Q: How can a nanobody grip a surface that mixes greasy side chains and an exposed strand with polar and charged groups? The target is archaeal ribonuclease P protein component 2.

Target: MSIAPTLRPNKRYIAFKVNIEGPIKTQEAVKTILREATGFFGENTASRFGLWLTEFDEEKKQGILSCNRKYKGEAVAALTLIGSVGGSDASFQVLGVSGTIKALKRKFLKDGSNMSAL

Starting nanobody, numbered sequentially: QVQLQESGGGLVQAGGSLRLSCATSTHLLSIGAVAWFRQAPGKEREFVAVLQARIDFIDYANSVKNRFTISRDNAKNTVYLQMNSLKPEDTAVYYCAAARGLGYSARAEDYDNWGQGTQVTVSS

The predicted pose of the binder on its target:
């Protein structure tokens, strides 16, 4: 029953942006994501998703959430079902999903948002 | 390279209590997630409880919910597992594990550092 955890990618990375009028801090974003996922799916179930906020840009209100590949759909749903952050109306918009952070950033999080696709 | 050391295991009668400790070599806030897993003979490691220390987020496996309580002491770099109302099926080697970052998980493969384990035996 040996594990070979470094031989195959078992994660997906979800790029998202937060639509909210006021500022949002990184800890608010991660608390909201974790609390809402457990609220929608149950505490014991949501922990199986393996949700990690790997990056968050507070100025652009954009971030990267990693999850277990098996639960990509549930992780996307958890983000899209969020309606508020800290009592303020908000939404989380999924920008894209990728198997690597490098590909995700290249496709969905480039600086200079009007650059053509290569 | 967080080092983890479990203690507090032992033999206890069903219905009894034990408190496990997991001492970490670094401050809990610099780690993030610290979790307990257990492994009975012939079974795979199973999730028990997790604490995400940076945001005070806690979750439990259904099988231990309302019987076990995870807590911490930041000054001692220690996470605790209070186990009450113990049953023979709680018999296992209990491991603590750590993962850096802002998240939590019940998946053993998400944890980078593991302790050596402490045996808990619950007799009928």
């Amino acid at each position: 029953m040996s594990i070979a955890p470094t031989l195959r990618p078992n994660k997906r990375y979800i790029a998202f942006k937060v639509n909210i009028e006021g500022p949002i801090k990184t800890q608010e974003a991660v608390k909201t994501i974790l609390r809402e996922a457990t609220g929608f799916f149950g505490e014991n179930t949501a922990s199986r998703f393996g949700l990690w906020l790997t990056e968050f840009d507070e100025e652009k209100k954009q971030g990267i959430l990693s999850c277990n590949r098996k639960y990509k759909g549930e992780a996307v749903a958890a983000l899209t079902l969020i309606g508020s952050v800290g009592g303020s109306d908000a939404s989380f918009q999924v920008l894209g999903v990728s198997g690597t952070i490098k590909a995700l950033k290249r496709k969905f999080l480039k600086d200079g948002s009007n650059m053509s696709a290569l | 390279q967080v080092q983890l050391q479990e203690s507090g295991g032992g033999l206890v009668q069903a219905g009894g209590s034990l408190r496990l400790s997991c001492a970490t070599s670094t401050h809990l806030l610099s780690i993030g997630a610290v979790a307990w897993f257990r492994q009975a003979p012939g079974k795979e490691r199973e999730f028990v409880a997790v604490l995400q220390a940076r945001i005070d987020f806690i979750d439990y496996a259904n099988s231990v919910k309302n019987r076990f309580t995870i807590s911490r002491d930041n000054a001692k770099n220690t996470v605790y597992l209070q186990m009450n109302s113990l049953k023979p099926e709680d018999t296992a080697v209990y491991y603590c594990a750590a993962a850096r970052g802002l998240g939590y998980s019940a998946r053993a493969e998400d944890y980078d550092n593991w302790g050596q384990g402490t045996q808990v035996t619950v007799s009928s």

A: It has to cover the greasy parts while finding partners for the polar ones. All structures and effects discussed here are computed, and none is confirmed by experiment. Each mutant is compared with the template, the best design so far.

Q: How is binding affected by Gly103→Leu in the binder's CDR3? The glycine grazes target Leu34, Leu51 and Trp52.

A: Very negatively, the predictions say. No reliable bound arrangement emerges. Leucine may not fit, or the loop may need glycine's backbone freedom.

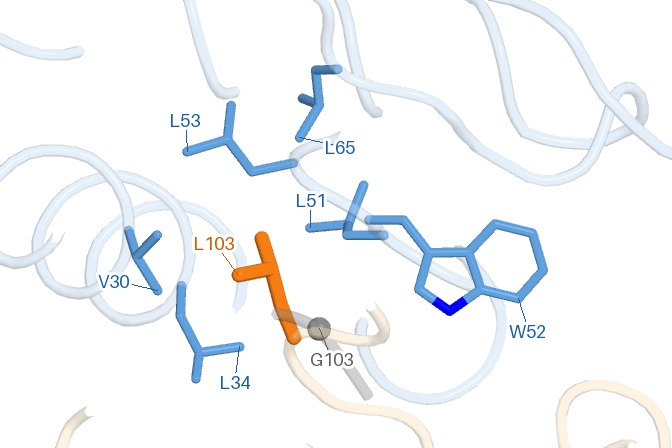
Gly103→Leu near target Leu34, Leu51 and Trp52, with the old residue gray, the new orange and the target blue. Here and below, any dashes link polar atoms that lie close in one sampled model; the text follows the consensus of the predictions, so the two can differ.

Q: Binder Leu102 rests on target Val30 and forms a backbone hydrogen bond with target Leu53. Would Leu102→Phe be worth keeping?

A: No, predicted binding declines. Phenylalanine retains both contacts and reaches target Thr26, Gln27 and Leu118, but binder Ala33 leaves target Trp52. The ring may shift the nanobody's seating.

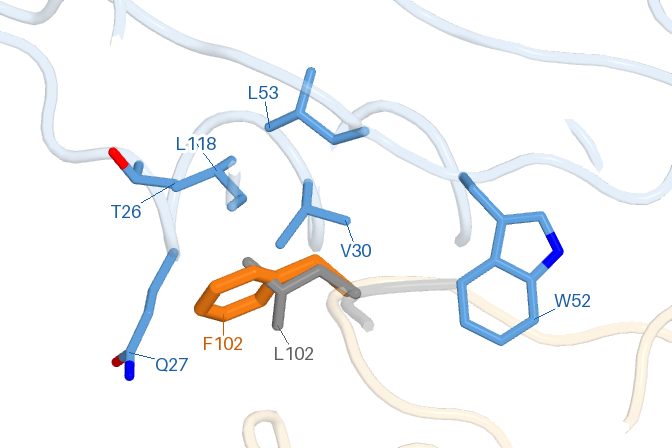
Leu102→Phe with target Thr26, Gln27, Val30 and Leu118.

Q: In CDR2, Gln52 skims target Trp52 and Phe57 lies against target Leu34. Do Gln52→Phe and Phe57→Ala make a stronger or weaker binder?

A: Much weaker in the prediction, with no dependable docking. Uncovering target Leu34 or crowding the tryptophan could be responsible; the pair cannot tell us which.

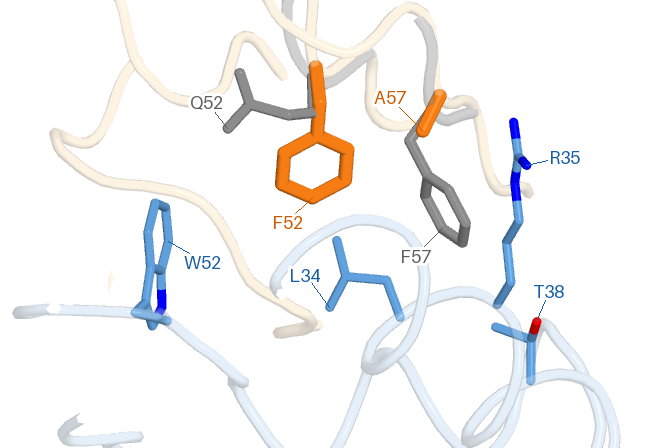
Gln52→Phe and Phe57→Ala, overlaid on the template's pose, with target Leu34 and Trp52.

Q: Binder Tyr104 contacts target Leu34 and Ser47 and hydrogen-bonds to the backbone of target Ser47 and Leu51. What does Tyr104→Ala do together with Gly103→Ala, at the lightly touching glycine?

A: Predicted binding falls sharply, and the placement becomes uncertain. Losing the ring and restricting the loop are both plausible causes.

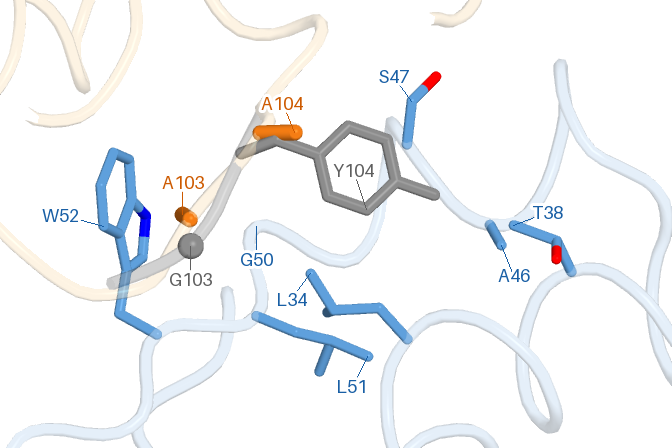
Tyr104→Ala and Gly103→Ala on the template's pose, near target Leu34, Ser47 and Leu51.

Q: Ala106, in CDR3, touches target Ser47 and shares a backbone hydrogen bond with it. Is Ala106→Asn worth adopting?

A: No, binding is expected to decline. Asparagine adds a hydrogen bond to target Ser47 and contact with target Arg48, while binder Arg107 loses target Asn68. Its bulk may displace the neighboring loop.

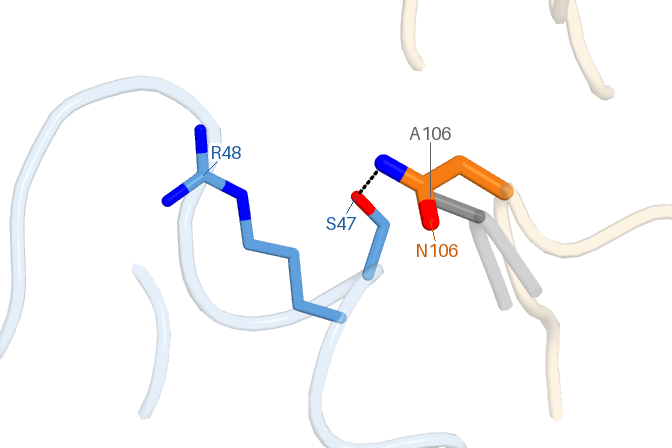
Ala106→Asn beside target Ser47 and Arg48.

Q: CDR3's Arg100 only brushes target Trp52. Is Arg100→Asn stronger or weaker?

A: Neither; predicted binding is comparable, so the template stays. Asparagine is just as peripheral, suggesting the charge matters little.

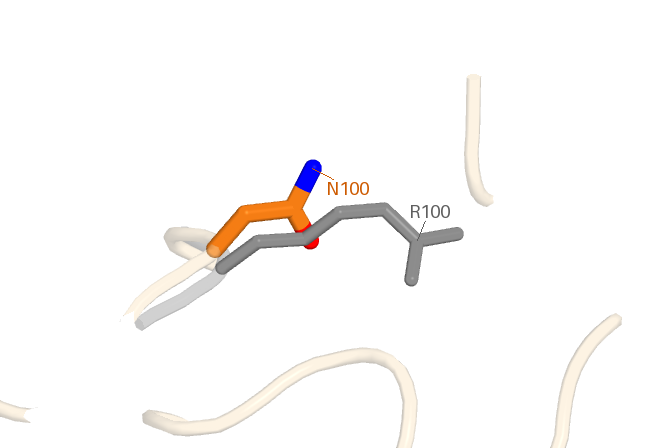
Arg100→Asn, with no target residue near enough to draw.

Q: How do Tyr104→Arg and Ser105→Tyr affect binding? The binder's tyrosine lies on target Leu34 and Ser47, and its serine skirts target Ser47, Gly50 and Trp52.

A: Very negatively in the modelling, which finds no convincing complex. Arginine may suit the greasy leucine poorly, or the new ring may lack room.

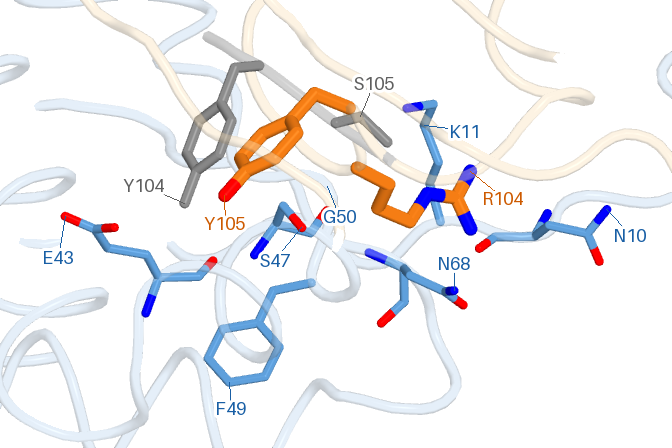
Tyr104→Arg and Ser105→Tyr on the template's pose, near target Glu43, Ser47 and Gly50.

Q: Returning to binder Ala106, against target Ser47, would Ala106→Ser be worth keeping?

A: Yes, predicted binding improves, and this becomes the template. Serine keeps the backbone bond and adds a hydrogen bond to target Ser47, although binder Asp59 and Asn62 stop resting on target Glu43 and Asn44. Asparagine also bonded here, so serine's advantage is probably its compactness.

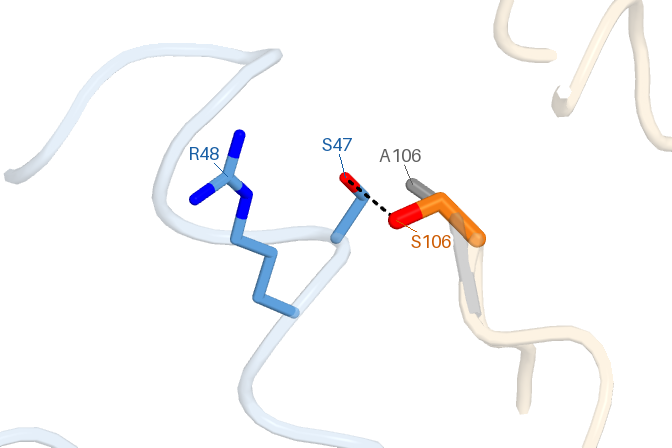
Ala106→Ser beside target Ser47 and Arg48.

Q: Ala99, in CDR3, sits against target Trp52. Stronger or weaker with Ala99→Ile?

A: Far weaker, as modelled. Isoleucine still meets the tryptophan, and binder Ser105 joins it, but binder Ala33 loses it, and binder Arg54 and Ile55 lose target Gln27. The branched side chain probably wedges the surfaces out of alignment.

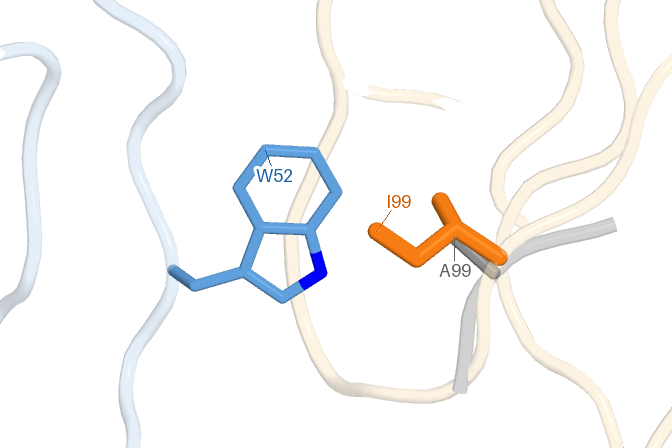
Ala99→Ile beside target Trp52.

Q: Binder Leu102 now touches target Val30 and Leu118. How does Leu102→Ala affect binding?

A: The predicted effect is strongly negative. The backbone bond and the target Val30 contact survive, but target Leu118 is out of reach, and binder Ile55 and Phe57 lose target Gln27 and Leu34. Leucine's volume seems to steady the wider interface.

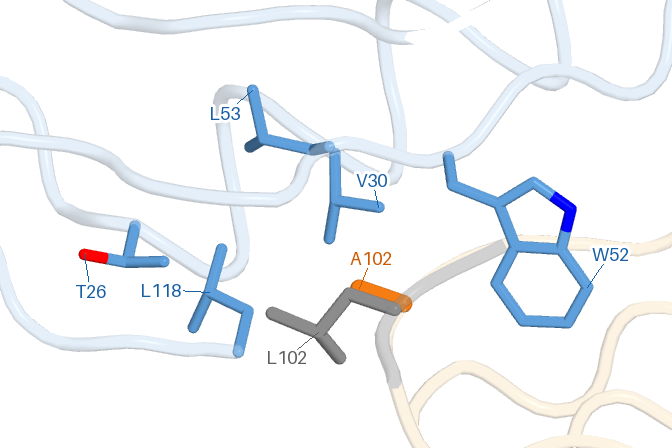
Leu102→Ala with target Val30, Leu53 and Leu118.

Q: CDR2's Ile55 lies along target Gln27, Val30 and Lys31. Is Ile55→Leu worth keeping, paired with Gly103→Ala at the glycine near target Trp52?

A: No, predicted binding drops steeply, with no trustworthy placement. Every mutant replacing binder Gly103 fares this way, which casts suspicion on the alanine without clearing the leucine.

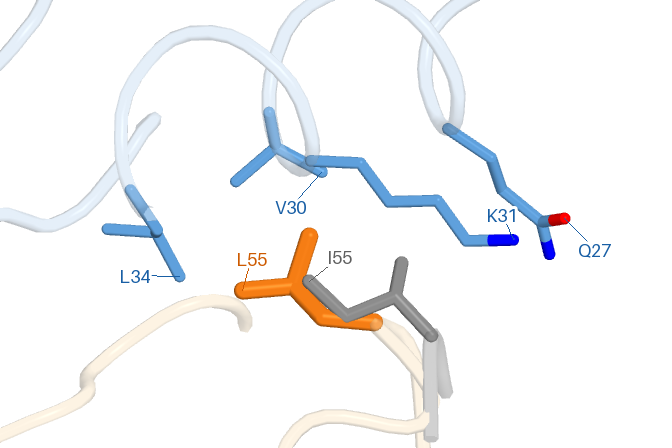
Ile55→Leu on the template's pose, with target Gln27, Val30, Lys31 and Leu34.

Q: Is Leu102→Ile, at that binder position touching target Val30 and Leu118, stronger or weaker?

A: Weaker, by prediction. It keeps target Val30 and the backbone bond but misses target Leu118. Since phenylalanine reaches that residue and also falls short, leucine's particular shape appears to matter.

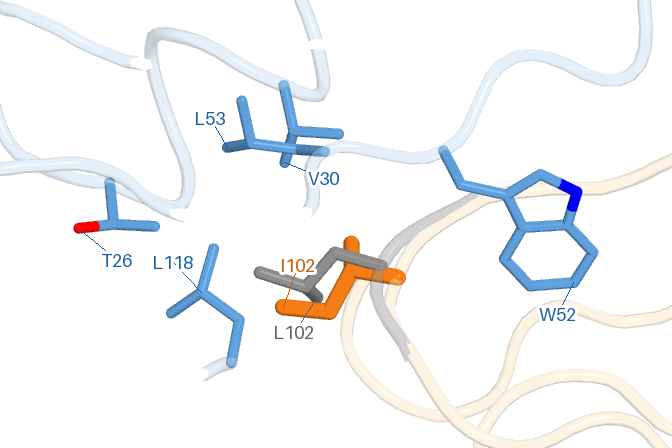
Leu102→Ile with target Val30, Leu53 and Leu118.

Q: How do Arg100→Asn and Arg107→Asn together affect binding? In this template, binder Arg100 brushes target Trp52 and Arg107 leans on target Arg48.

A: Positively in the prediction, and both enter the template. Binder Asn107 hydrogen-bonds to the backbone of target Arg48, and binder Asn62 regains target Asn44. Arg100→Asn alone is about neutral on the starting design, so position 107 probably drives the gain, trading neighboring positive charges for a hydrogen bond.

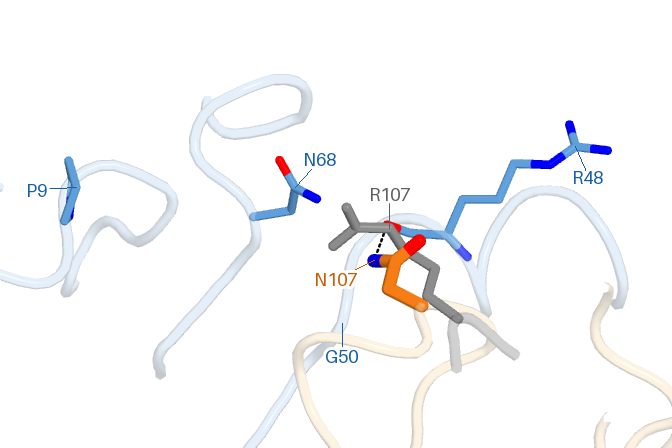
Arg107→Asn with target Arg48, Gly50 and Asn68.

Q: Asp59, in CDR2, sits close to the similarly charged target Glu43. Would Asp59→Phe be worth adopting?

A: Yes, computed binding improves, so it joins the template. The ring spreads over target Glu43, Asn44 and Ser47, although binder Asn62 loses some contact with target Asn44. Relieved repulsion and added packing may both contribute.

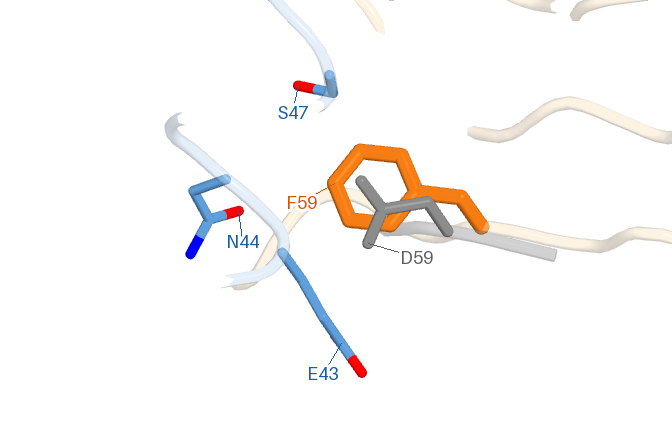
Asp59→Phe with target Glu43, Asn44 and Ser47.

Q: CDR2's Ala53 has no consistent contact with the target. Stronger or weaker with Ala53→Pro?

A: Weaker, according to the prediction. Proline makes no lasting contact either, while binder Ser105 settles against target Trp52. The contacts don't explain the decline.

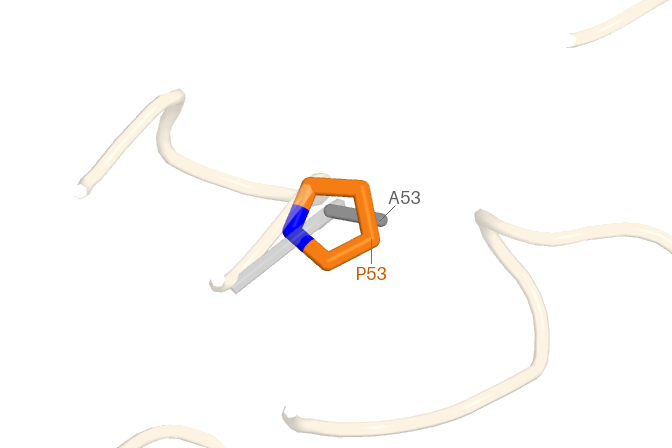
Ala53→Pro, with no target residue close enough to show.

Q: Binder Gln52 and Asn100 both skim target Trp52. How is binding affected by Gln52→Asn with Asn100→Ser?

A: It isn't, really, as predicted, and neither change is kept. Both remain marginal, which likely explains the tolerance, though binder Phe59 loses target Asn44 and binder Asp110 loses a hydrogen bond to target Trp52.

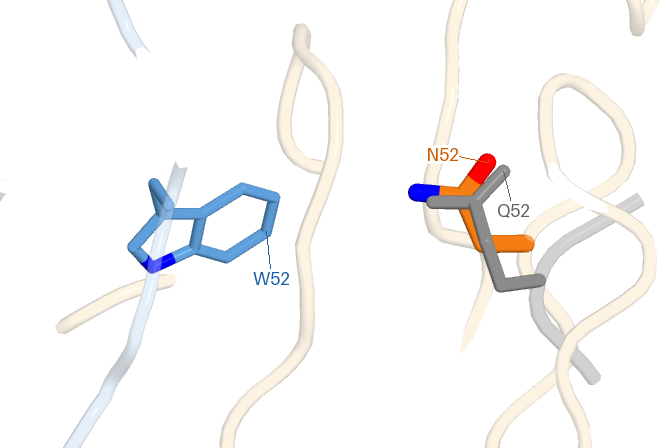
Gln52→Asn beside target Trp52.

Q: Which design comes out best overall?

A: The one carrying Asp59→Phe, Arg100→Asn, Ala106→Ser and Arg107→Asn. It is predicted to bind far better than the start, with a confidently modelled interface.

Final nanobody: QVQLQESGGGLVQAGGSLRLSCATSTHLLSIGAVAWFRQAPGKEREFVAVLQARIDFIFYANSVKNRFTISRDNAKNTVYLQMNSLKPEDTAVYYCAAANGLGYSSNAEDYDNWGQGTQVTVSS

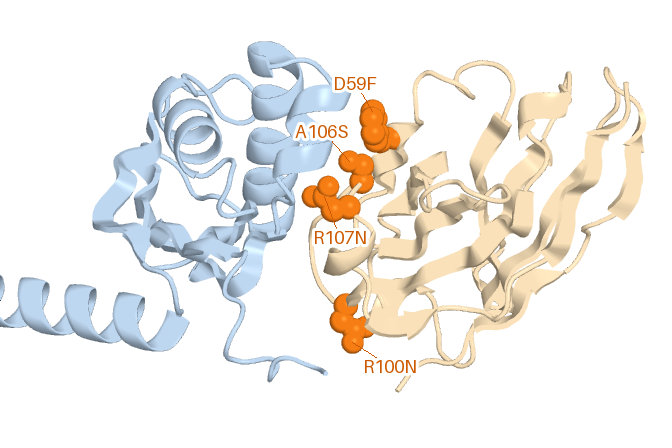
The final complex, with the target pale blue, the binder pale orange and the changed side chains as orange spheres.

Q: What does this target want from a binder?

A: The predictions favor a closely fitted CDR3: small Ala99 against target Trp52, leucine at 102 on target Val30, and glycine at 103. Binder Leu102 and Tyr104 pair their backbones with target Leu53 and Leu51. Binder Ile55, Phe57 and Tyr104 cover the helix bearing target Val30 and Leu34, though none is changed alone.

Around target Glu43 to Arg48, the predictions prefer uncharged binder residues at 59, 106 and 107: an aromatic ring, a small hydroxyl and an amide, respectively. Binder Lys65, Asp110 and Asp112 supply modelled salt bridges to target Glu43, Lys11 and Arg8, while binder position 100 is tolerant.

They disfavor extra bulk at binder positions 99 and 103, the tried replacements for Leu102, asparagine at 106, proline at 53, and like charges facing target Glu43 or Arg48.